# Reshaping a nanobody against HMG-CoA reductase

The target is hydroxymethylglutaryl-CoA reductase from Chloroflexota, possibly a single domain of it: MISVPGFLLRRLYVNGSLKNATGGFEFELRNSLGSGYSQKVWPLKVDGDELQATGSYFIVDGKETAFSEVSPDNTFSLEVNKTITIWIDGVALEPGVHTIEMGFDVPGIGTMRFDFTDEVGDE

The starting binder is a nanobody: QLQLVESGGGLVQPGGSLRLSCAASGFTFSYFYMAWVRQPHGKGLEYIATIGWGGSKKWYSDSVKGRFTISRDNAKNTLYLQMNSLKPEDTAMYYCARLHGRYSRVRISYKGQGTQVTVSS

The predicted pose of the binder on its target:
């Protein structure tokens, strides 16, 4: 069993990409670690508080996939060097520093978790 | 449940002023950009002003820039439009609108019933 350390997974986060939109917030990931696929995406935690899985989406090349749609029968591919936007609908962040935790299950490896801390500026 | 209720419209002479209000309920007001849009009789909707969720980022159409001021009070869940130097061309139904989505795909997710503004001698 090979475990990926959280500090390496943190490199998936695109620094400076955490921002509000209207009625939601977003951030970007870029997979520099290797190709794979996920069979479950866990709800995000924002400053330690877990969000509901409904209302969270992956966006790649303009195509949205809800976190809740990802399953062993409907996996999400993790292509190398693609930018993945994570969109959270229905929740906005106060200006200031926030810590976001993300996790997903990869067959053969298990649950991979990481967090990052970044600032949401004034609009 | 979700409501946007506009008020403050009426009949006013050219050069006059009005202040529109929009009371919001049923959602977390401070999460959303808001807009004022208007519809002259028999015409389409026109965006006239937008305001960011914090109240500092504002946009105005050229037709109202310098005459109208959008503002919000998140503690009171209220959106405002101060309308000065009114012209007959400003005559329209004015709607409070909630904007929703990512910047590239922002849409009106809810629009109130409107308040009529009529500028006439």
């Amino acid at each position: 069993m090979i475990s990926v350390p959280g500090f390496l997974l943190r490199r998936l986060y695109v620094n400076g990409s955490l921002k509000n939109a209207t009625g939601g917030f977003e951030f970007e990931l870029r997979n520099s670690l290797g190709s794979g696929y996920s069979q479950k995406v866990w709800p995000l935690k924002v400053d330690g508080d877990e969000l509901q899985a409904t209302g969270s989406y992956f966006i790649v090349d303009g195509k949205e996939t809800a976190f809740s749609e990802v399953s062993p029968d409907n996996t999400f591919s993790l292509e190398v060097n693609k930018t993945i936007t994570i969109w959270i609908d229905g929740v906005a962040l106060e200006p200031g520093v926030h810590t976001i935790e993300m996790g997903f299950d990869v067959p053969g490896i298990g649950t991979m978790r990481f967090d990052f801390t970044d600032e949401v500026g004034d609009e | 449940q979700l409501q946007l209720v506009e008020s403050g419209g009426g009949l006013v002479q050219p050069g006059g002023s009005l202040r529109l209000s929009c009371a919001a309920s049923g959602f977390t007001f401070s999460y959303f950009y808001m807009a004022w849009v208007r519809q002259p009789h028999g015409k389409g909707l026109e965006y006239i002003a937008t305001i960011g969720w914090g109240g500092s980022k504002k946009w105005y159409s050229d037709s109202v820039k310098g005459r109208f001021t959008i503002s919000r009070d998140n503690a009171k869940n209220t959106l405002y439009l101060q309308m000065n130097s009114l012209k007959p061309e400003d005559t329209a139904m004015y709607y409070c609108a909630r904007l929703h989505g990512r910047y590239s795909r922002v849409r009106i997710s809810y629009k109130g019933q409107g308040t009529q503004v009529t500028v006439s001698s």

The site centres on the target's loop from Lys19 to Gly23, with neighbouring strand residues such as Glu26, Trp87 and Asp89, and the acidic tail, Asp122 and Glu123. Numbering runs sequentially along each chain, without an antibody scheme. All structures and outcomes here are computed, and none is measured in an experiment.

## K57R and V106Q

Problem: The binder's Lys57 rests against target Glu123, and its Val106 against target Thr22. What do arginine and glutamine do here?

Solution: Predicted affinity decreases sharply, and no reliable pose emerges. Glutamine may suit Thr22's methyl group less well than valine, but either replacement could be responsible.

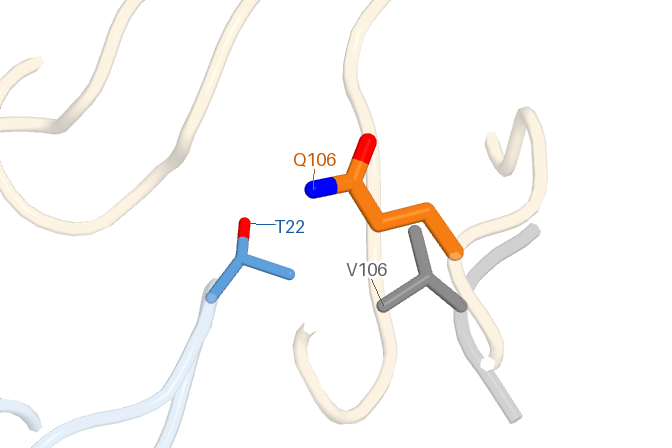
V106Q overlaid on the earlier pose near target Thr22, with the old side chain gray, the new orange and the target blue. Dashes in these pictures mark polar contacts in a single prediction; some don't hold up in repeat predictions, and the text doesn't count them.

## G52Y and G101N

Problem: Binder Gly52 grazes target Glu123, while binder Gly101 hydrogen-bonds to target Thr22, backbone to backbone. How do tyrosine and asparagine compare?

Solution: The modelled interface deteriorates badly, leaving the binder's placement uncertain. Either new side chain might obstruct a close approach.

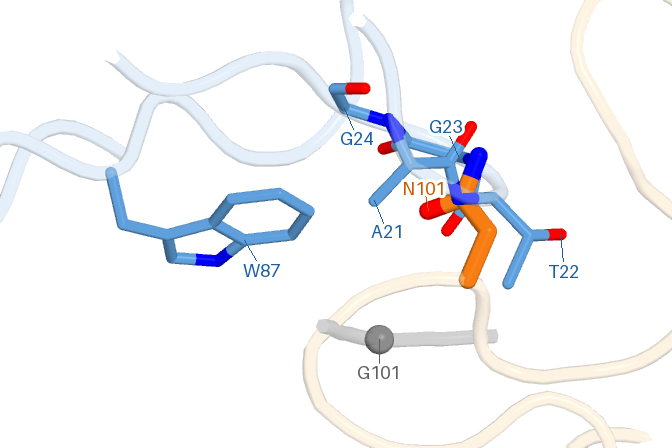
G101N overlaid on the earlier pose, near target Thr22, Gly23 and Trp87.

## F32L and V106I

Problem: The binder's Phe32 and Val106 touch target Gly23 and Thr22, respectively. What follows from leucine and isoleucine?

Solution: This design is predicted to bind far more weakly, with no dependable pose. A flat ring may fit against Gly23 better than leucine, though neither replacement is tested alone.

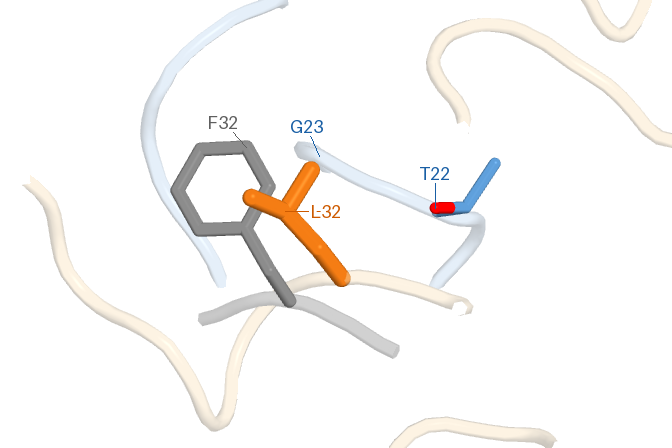
F32L beside target Thr22 and Gly23.

## G101W

Problem: Binder Gly101 meets target Thr22 through their backbones. What happens with tryptophan?

Solution: The modelled interaction gets much weaker, and its geometry is unresolved. That backbone bond probably leaves little room for a ring.

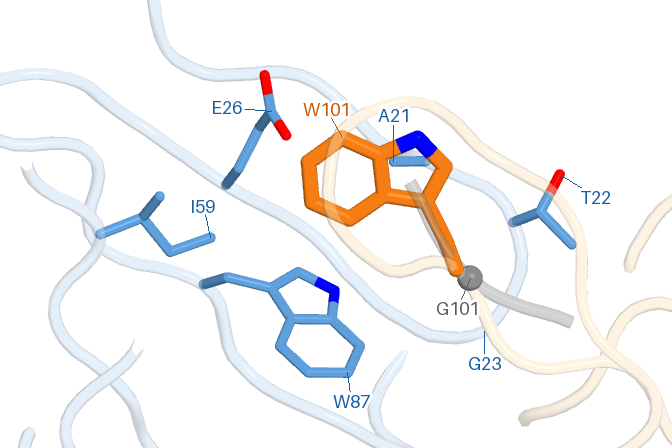
G101W near target Thr22, Glu26 and Trp87.

## H100T

Problem: Binder His100 lies against target Gly23 and hydrogen-bonds to target Asp89. How does threonine fare?

Solution: Predicted affinity falls steeply, without a trustworthy pose. Threonine can also form hydrogen bonds, but may be too short to reach Asp89.

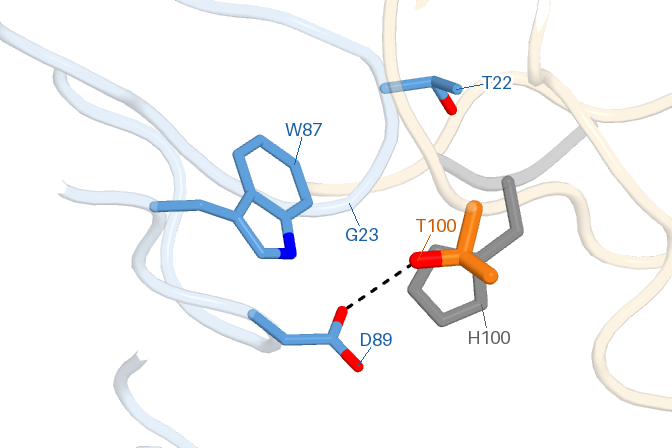
H100T with target Gly23, Trp87 and Asp89.

## W53I

Problem: Binder Trp53 touches target Asn20, Pro95 and Glu123, and its backbone bonds to the last. What does isoleucine change?

Solution: Predicted affinity stays about level, so the start remains the best design so far. Ile53 keeps only the Asn20 contact, while binder Tyr33 gains one with target Ala21. The large ring appears dispensable.

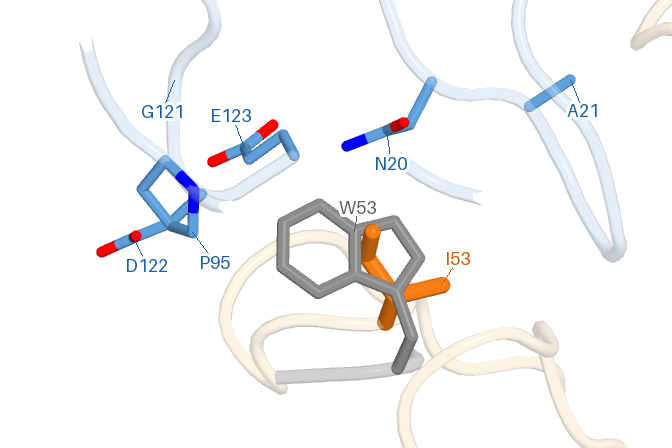
W53I among target Asn20, Pro95 and Glu123.

## F32L, L99W and R102K

Problem: In the binder, Phe32 touches target Gly23, Leu99's backbone bonds to target Thr22, and Arg102 forms a salt bridge with target Glu26 while lying against target Ile59 and Trp87. What if all three change?

Solution: Modelled binding is far weaker, and no clear pose remains. Lysine preserves the charge without arginine's flat end group, but the three effects cannot be separated.

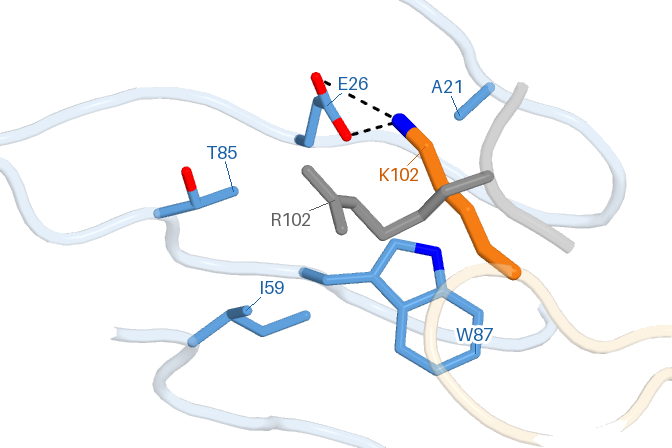
R102K near target Glu26, Ile59 and Trp87.

## L99I

Problem: Binder Leu99 hydrogen-bonds to target Thr22 through its backbone. What does its isomer do?

Solution: The modelled interface deteriorates severely and has no settled arrangement. The contacts do not explain this, though branching nearer the backbone might distort the binder's loop.

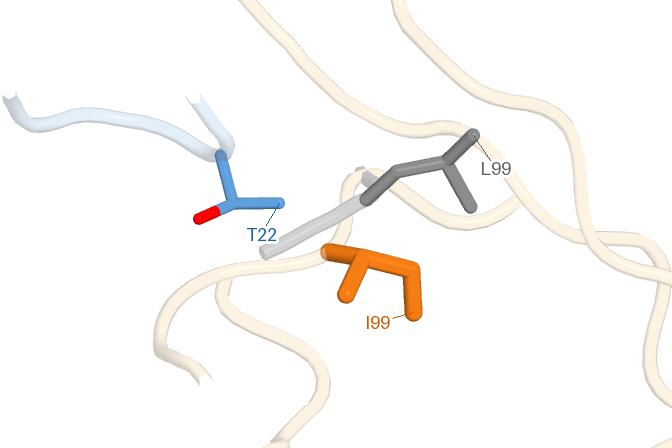
L99I beside target Thr22.

## L99H and R102I

Problem: Binder Leu99 bonds to target Thr22, and binder Arg102 spans target Glu26, Ile59 and Trp87. How do histidine and isoleucine perform?

Solution: The pair is predicted to bind much more weakly, with no convincing placement. Isoleucine cannot form a salt bridge, although losing Leu99 might alone account for the drop.

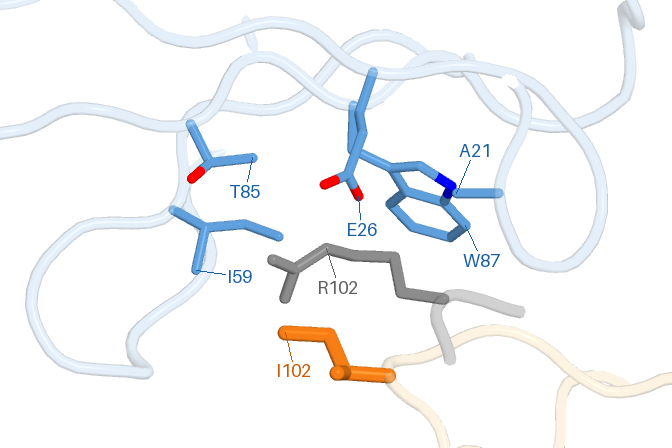
R102I with target Glu26, Ile59 and Trp87.

## W53N and R102Y

Problem: Binder Trp53 contacts target Asn20, Pro95 and Glu123, while binder Arg102 pairs with target Glu26. What about asparagine and tyrosine?

Solution: Predicted affinity decreases greatly, and the pose is uncertain. Since position 53 tolerates isoleucine, suspicion leans toward the lost arginine, but asparagine may contribute.

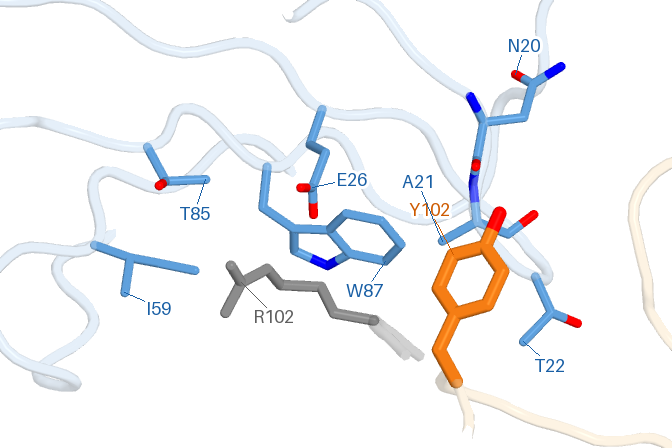
R102Y overlaid on the earlier pose, near target Glu26, Ile59 and Trp87.

## Y33W

Problem: Binder Tyr33 leans on target Thr22 and bonds to it through its own backbone. What does tryptophan do here?

Solution: The modelled interaction gets much stronger, making this the best design so far. Trp33 keeps both contacts, touches target Ala21 and hydrogen-bonds to that residue's backbone. Its broader ring and NH donor probably suit this loop. Binder Arg102 switches its salt bridge from target Glu26 to Glu64, and binder Tyr103's backbone now bonds to Glu26.

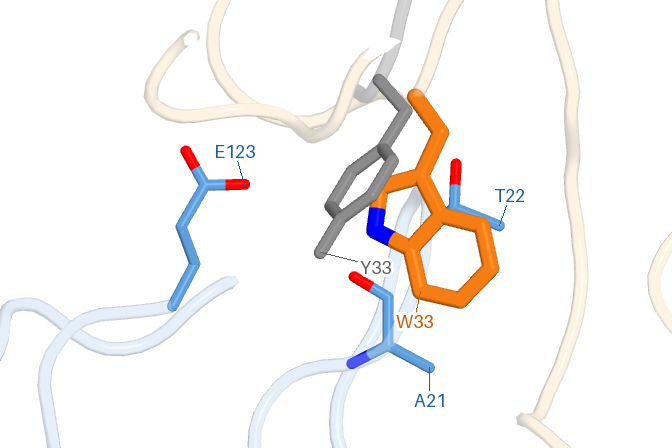
Y33W with target Ala21, Thr22 and Glu123.

## G54R

Problem: With Trp33 carried forward, binder Gly54's backbone bonds to target Glu123. What is arginine's effect?

Solution: Predicted affinity is essentially unchanged, and the replacement is set aside. Arg54 retains the bond, touches target Pro95 and Glu123, and forms a salt bridge with target Asp122. Immobilising and dehydrating a flexible, charged side chain may offset those gains.

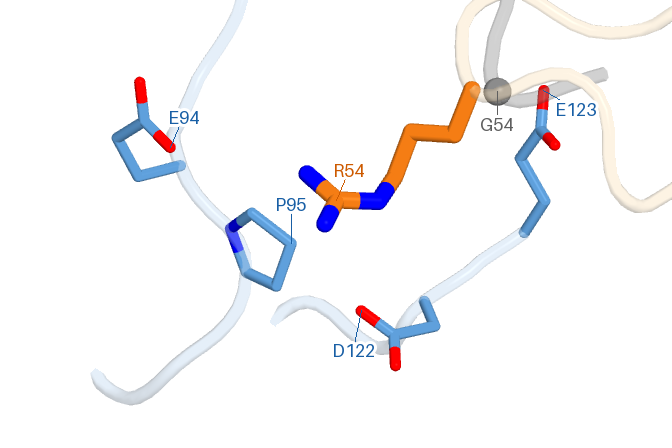
G54R near target Pro95, Asp122 and Glu123.

## G101H

Problem: Binder Gly101 still shares a backbone hydrogen bond with target Thr22. How does histidine fare?

Solution: Modelled binding weakens drastically, without a credible pose. Every side chain tried here accompanies a large loss, suggesting a need for glycine's small size or backbone freedom.

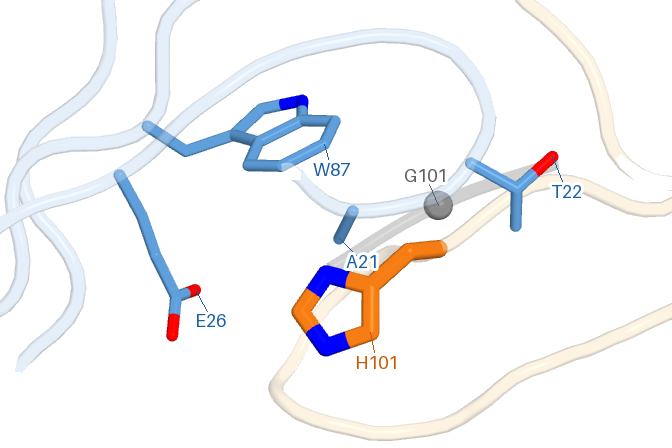
G101H beside target Thr22, Glu26 and Trp87.

## Y103H

Problem: Binder Tyr103 touches target Lys19, Ala21 and Glu26, with hydrogen bonds to Glu26 and target Asn20's backbone. What changes with histidine?

Solution: The modelled interaction is about as strong, so tyrosine stays. His103 reproduces those contacts, suggesting either polar ring serves, although binder Trp33 loses its bond to Ala21.

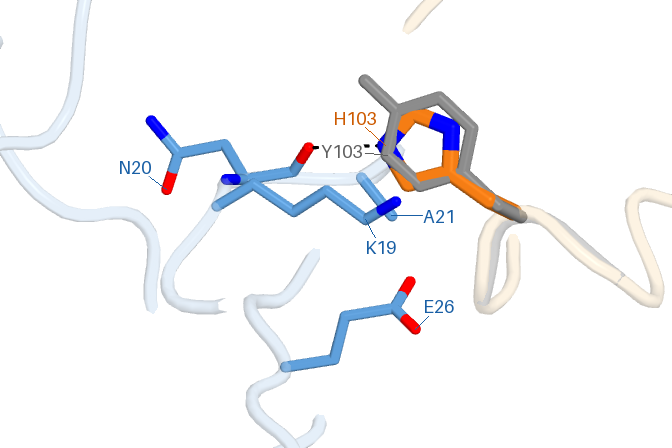
Y103H with target Lys19, Asn20, Ala21 and Glu26.

## W33Y and W53M

Problem: Binder Trp33 engages target Ala21 and Thr22, and binder Trp53 now meets target Asn20, Asp122 and Glu123. How do tyrosine and methionine compare?

Solution: Predicted affinity decreases sharply. Tyr33 loses Ala21, Met53 touches only Asn20, and the contact changes at binder positions 102 and 103 reverse. Undoing Y33W is the likely main cause, given its effect alone.

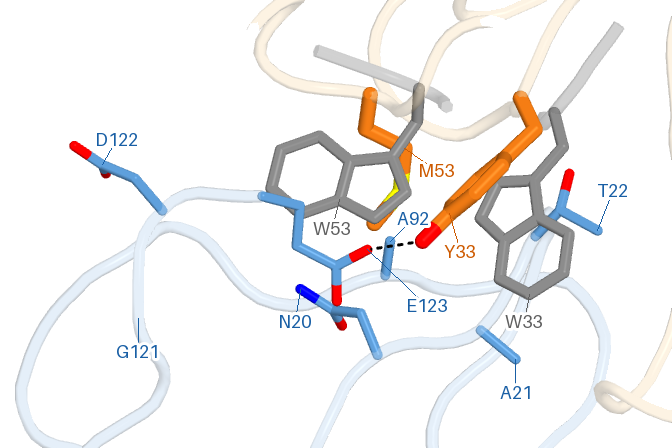
W33Y and W53M near target Asn20, Ala21, Thr22 and Glu123.

## W53L, G54R and R105N

Problem: In the binder, Trp53 contacts the target's Asn20 and tail, Gly54 bonds to target Glu123, and Arg105 brushes target Gly62. What do these replacements do together?

Solution: The modelled interface improves, and all three carry forward. Leu53 touches Asn20, Arg54 rests on target Pro95 and forms a salt bridge with target Asp122, and Asn105 makes no lasting contact. Binder His100 gains a bond to target Gly23's backbone. Binder Arg102 returns from target Glu64 to Glu26, which loses its bond to binder Tyr103. Leucine might give arginine room, but no single replacement can take the credit.

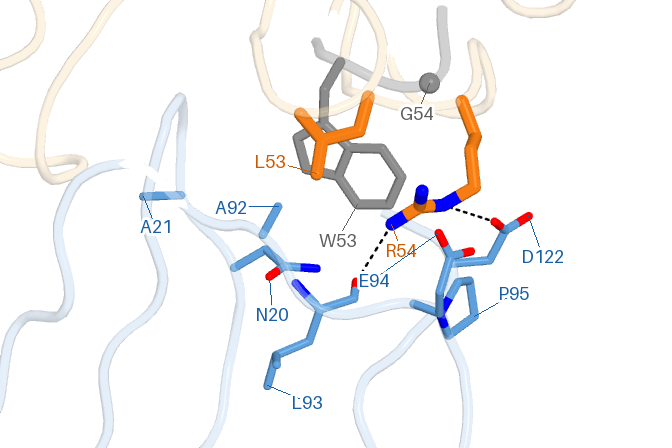
W53L and G54R with target Asn20, Pro95 and Asp122.

## G52V and Y103S

Problem: Binder Gly52 skims target Glu123, and binder Tyr103 now only grazes target Ala21. What happens with valine and serine?

Solution: This design is predicted to bind more tightly, and both replacements stay. Val52 sits against Glu123, whose backbone now bonds to those of binder Arg54 and Gly55. Ser103 bonds to target Glu26 through both backbone and hydroxyl. Together, these gains may outweigh two losses: binder His100's bond to target Gly23 and binder Arg102's bridge to Glu26.

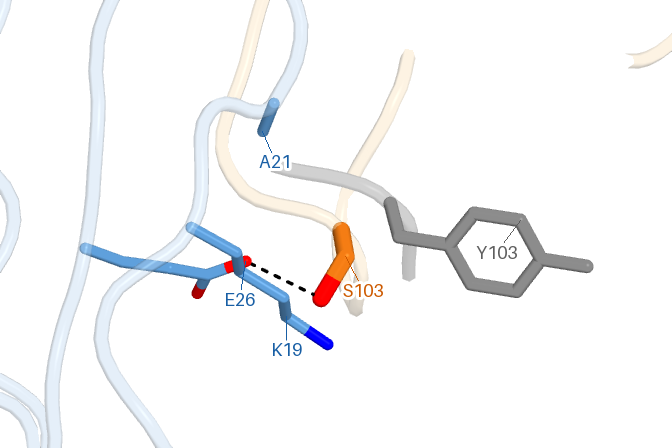
Y103S beside target Lys19, Ala21 and Glu26.

## What this target wants

The best design overall carries Y33W, G52V, W53L, G54R, Y103S and R105N, and is predicted to bind far more tightly than the start.

Its sequence is: QLQLVESGGGLVQPGGSLRLSCAASGFTFSYFWMAWVRQPHGKGLEYIATIVLRGSKKWYSDSVKGRFTISRDNAKNTLYLQMNSLKPEDTAMYYCARLHGRSSNVRISYKGQGTQVTVSS

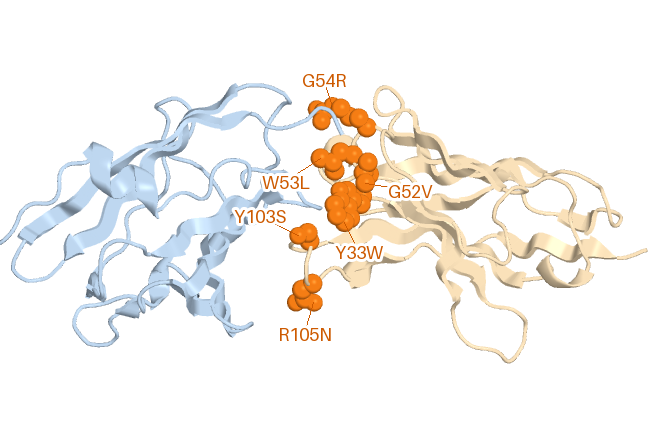
The final complex, with the target pale blue, the binder pale orange and side chains that differ from the start as orange spheres.

The predictions favor a close fit around the target's Ala21 to Gly23. On the binder, that means tryptophan at 33, leucine at 99, histidine at 100 to reach target Asp89, and glycine at 101, supported by Tyr31's backbone bond to target Gly23. Binder Phe32, Val106 and Arg102, which ends up paired with target Glu64, also look worth keeping, though they change only in combinations.

Toward the target's acidic tail, the predictions favor aliphatic side chains at binder positions 52 and 53 beside arginine at 54. Near target Glu26, they favor a small hydrogen-bond donor at 103. These preferences rest on grouped replacements.

The predictions argue against bulk at 101, threonine at 100 and even the modest swap to isoleucine at 99. Added contacts alone, as with Arg54 by itself, do not guarantee higher predicted affinity.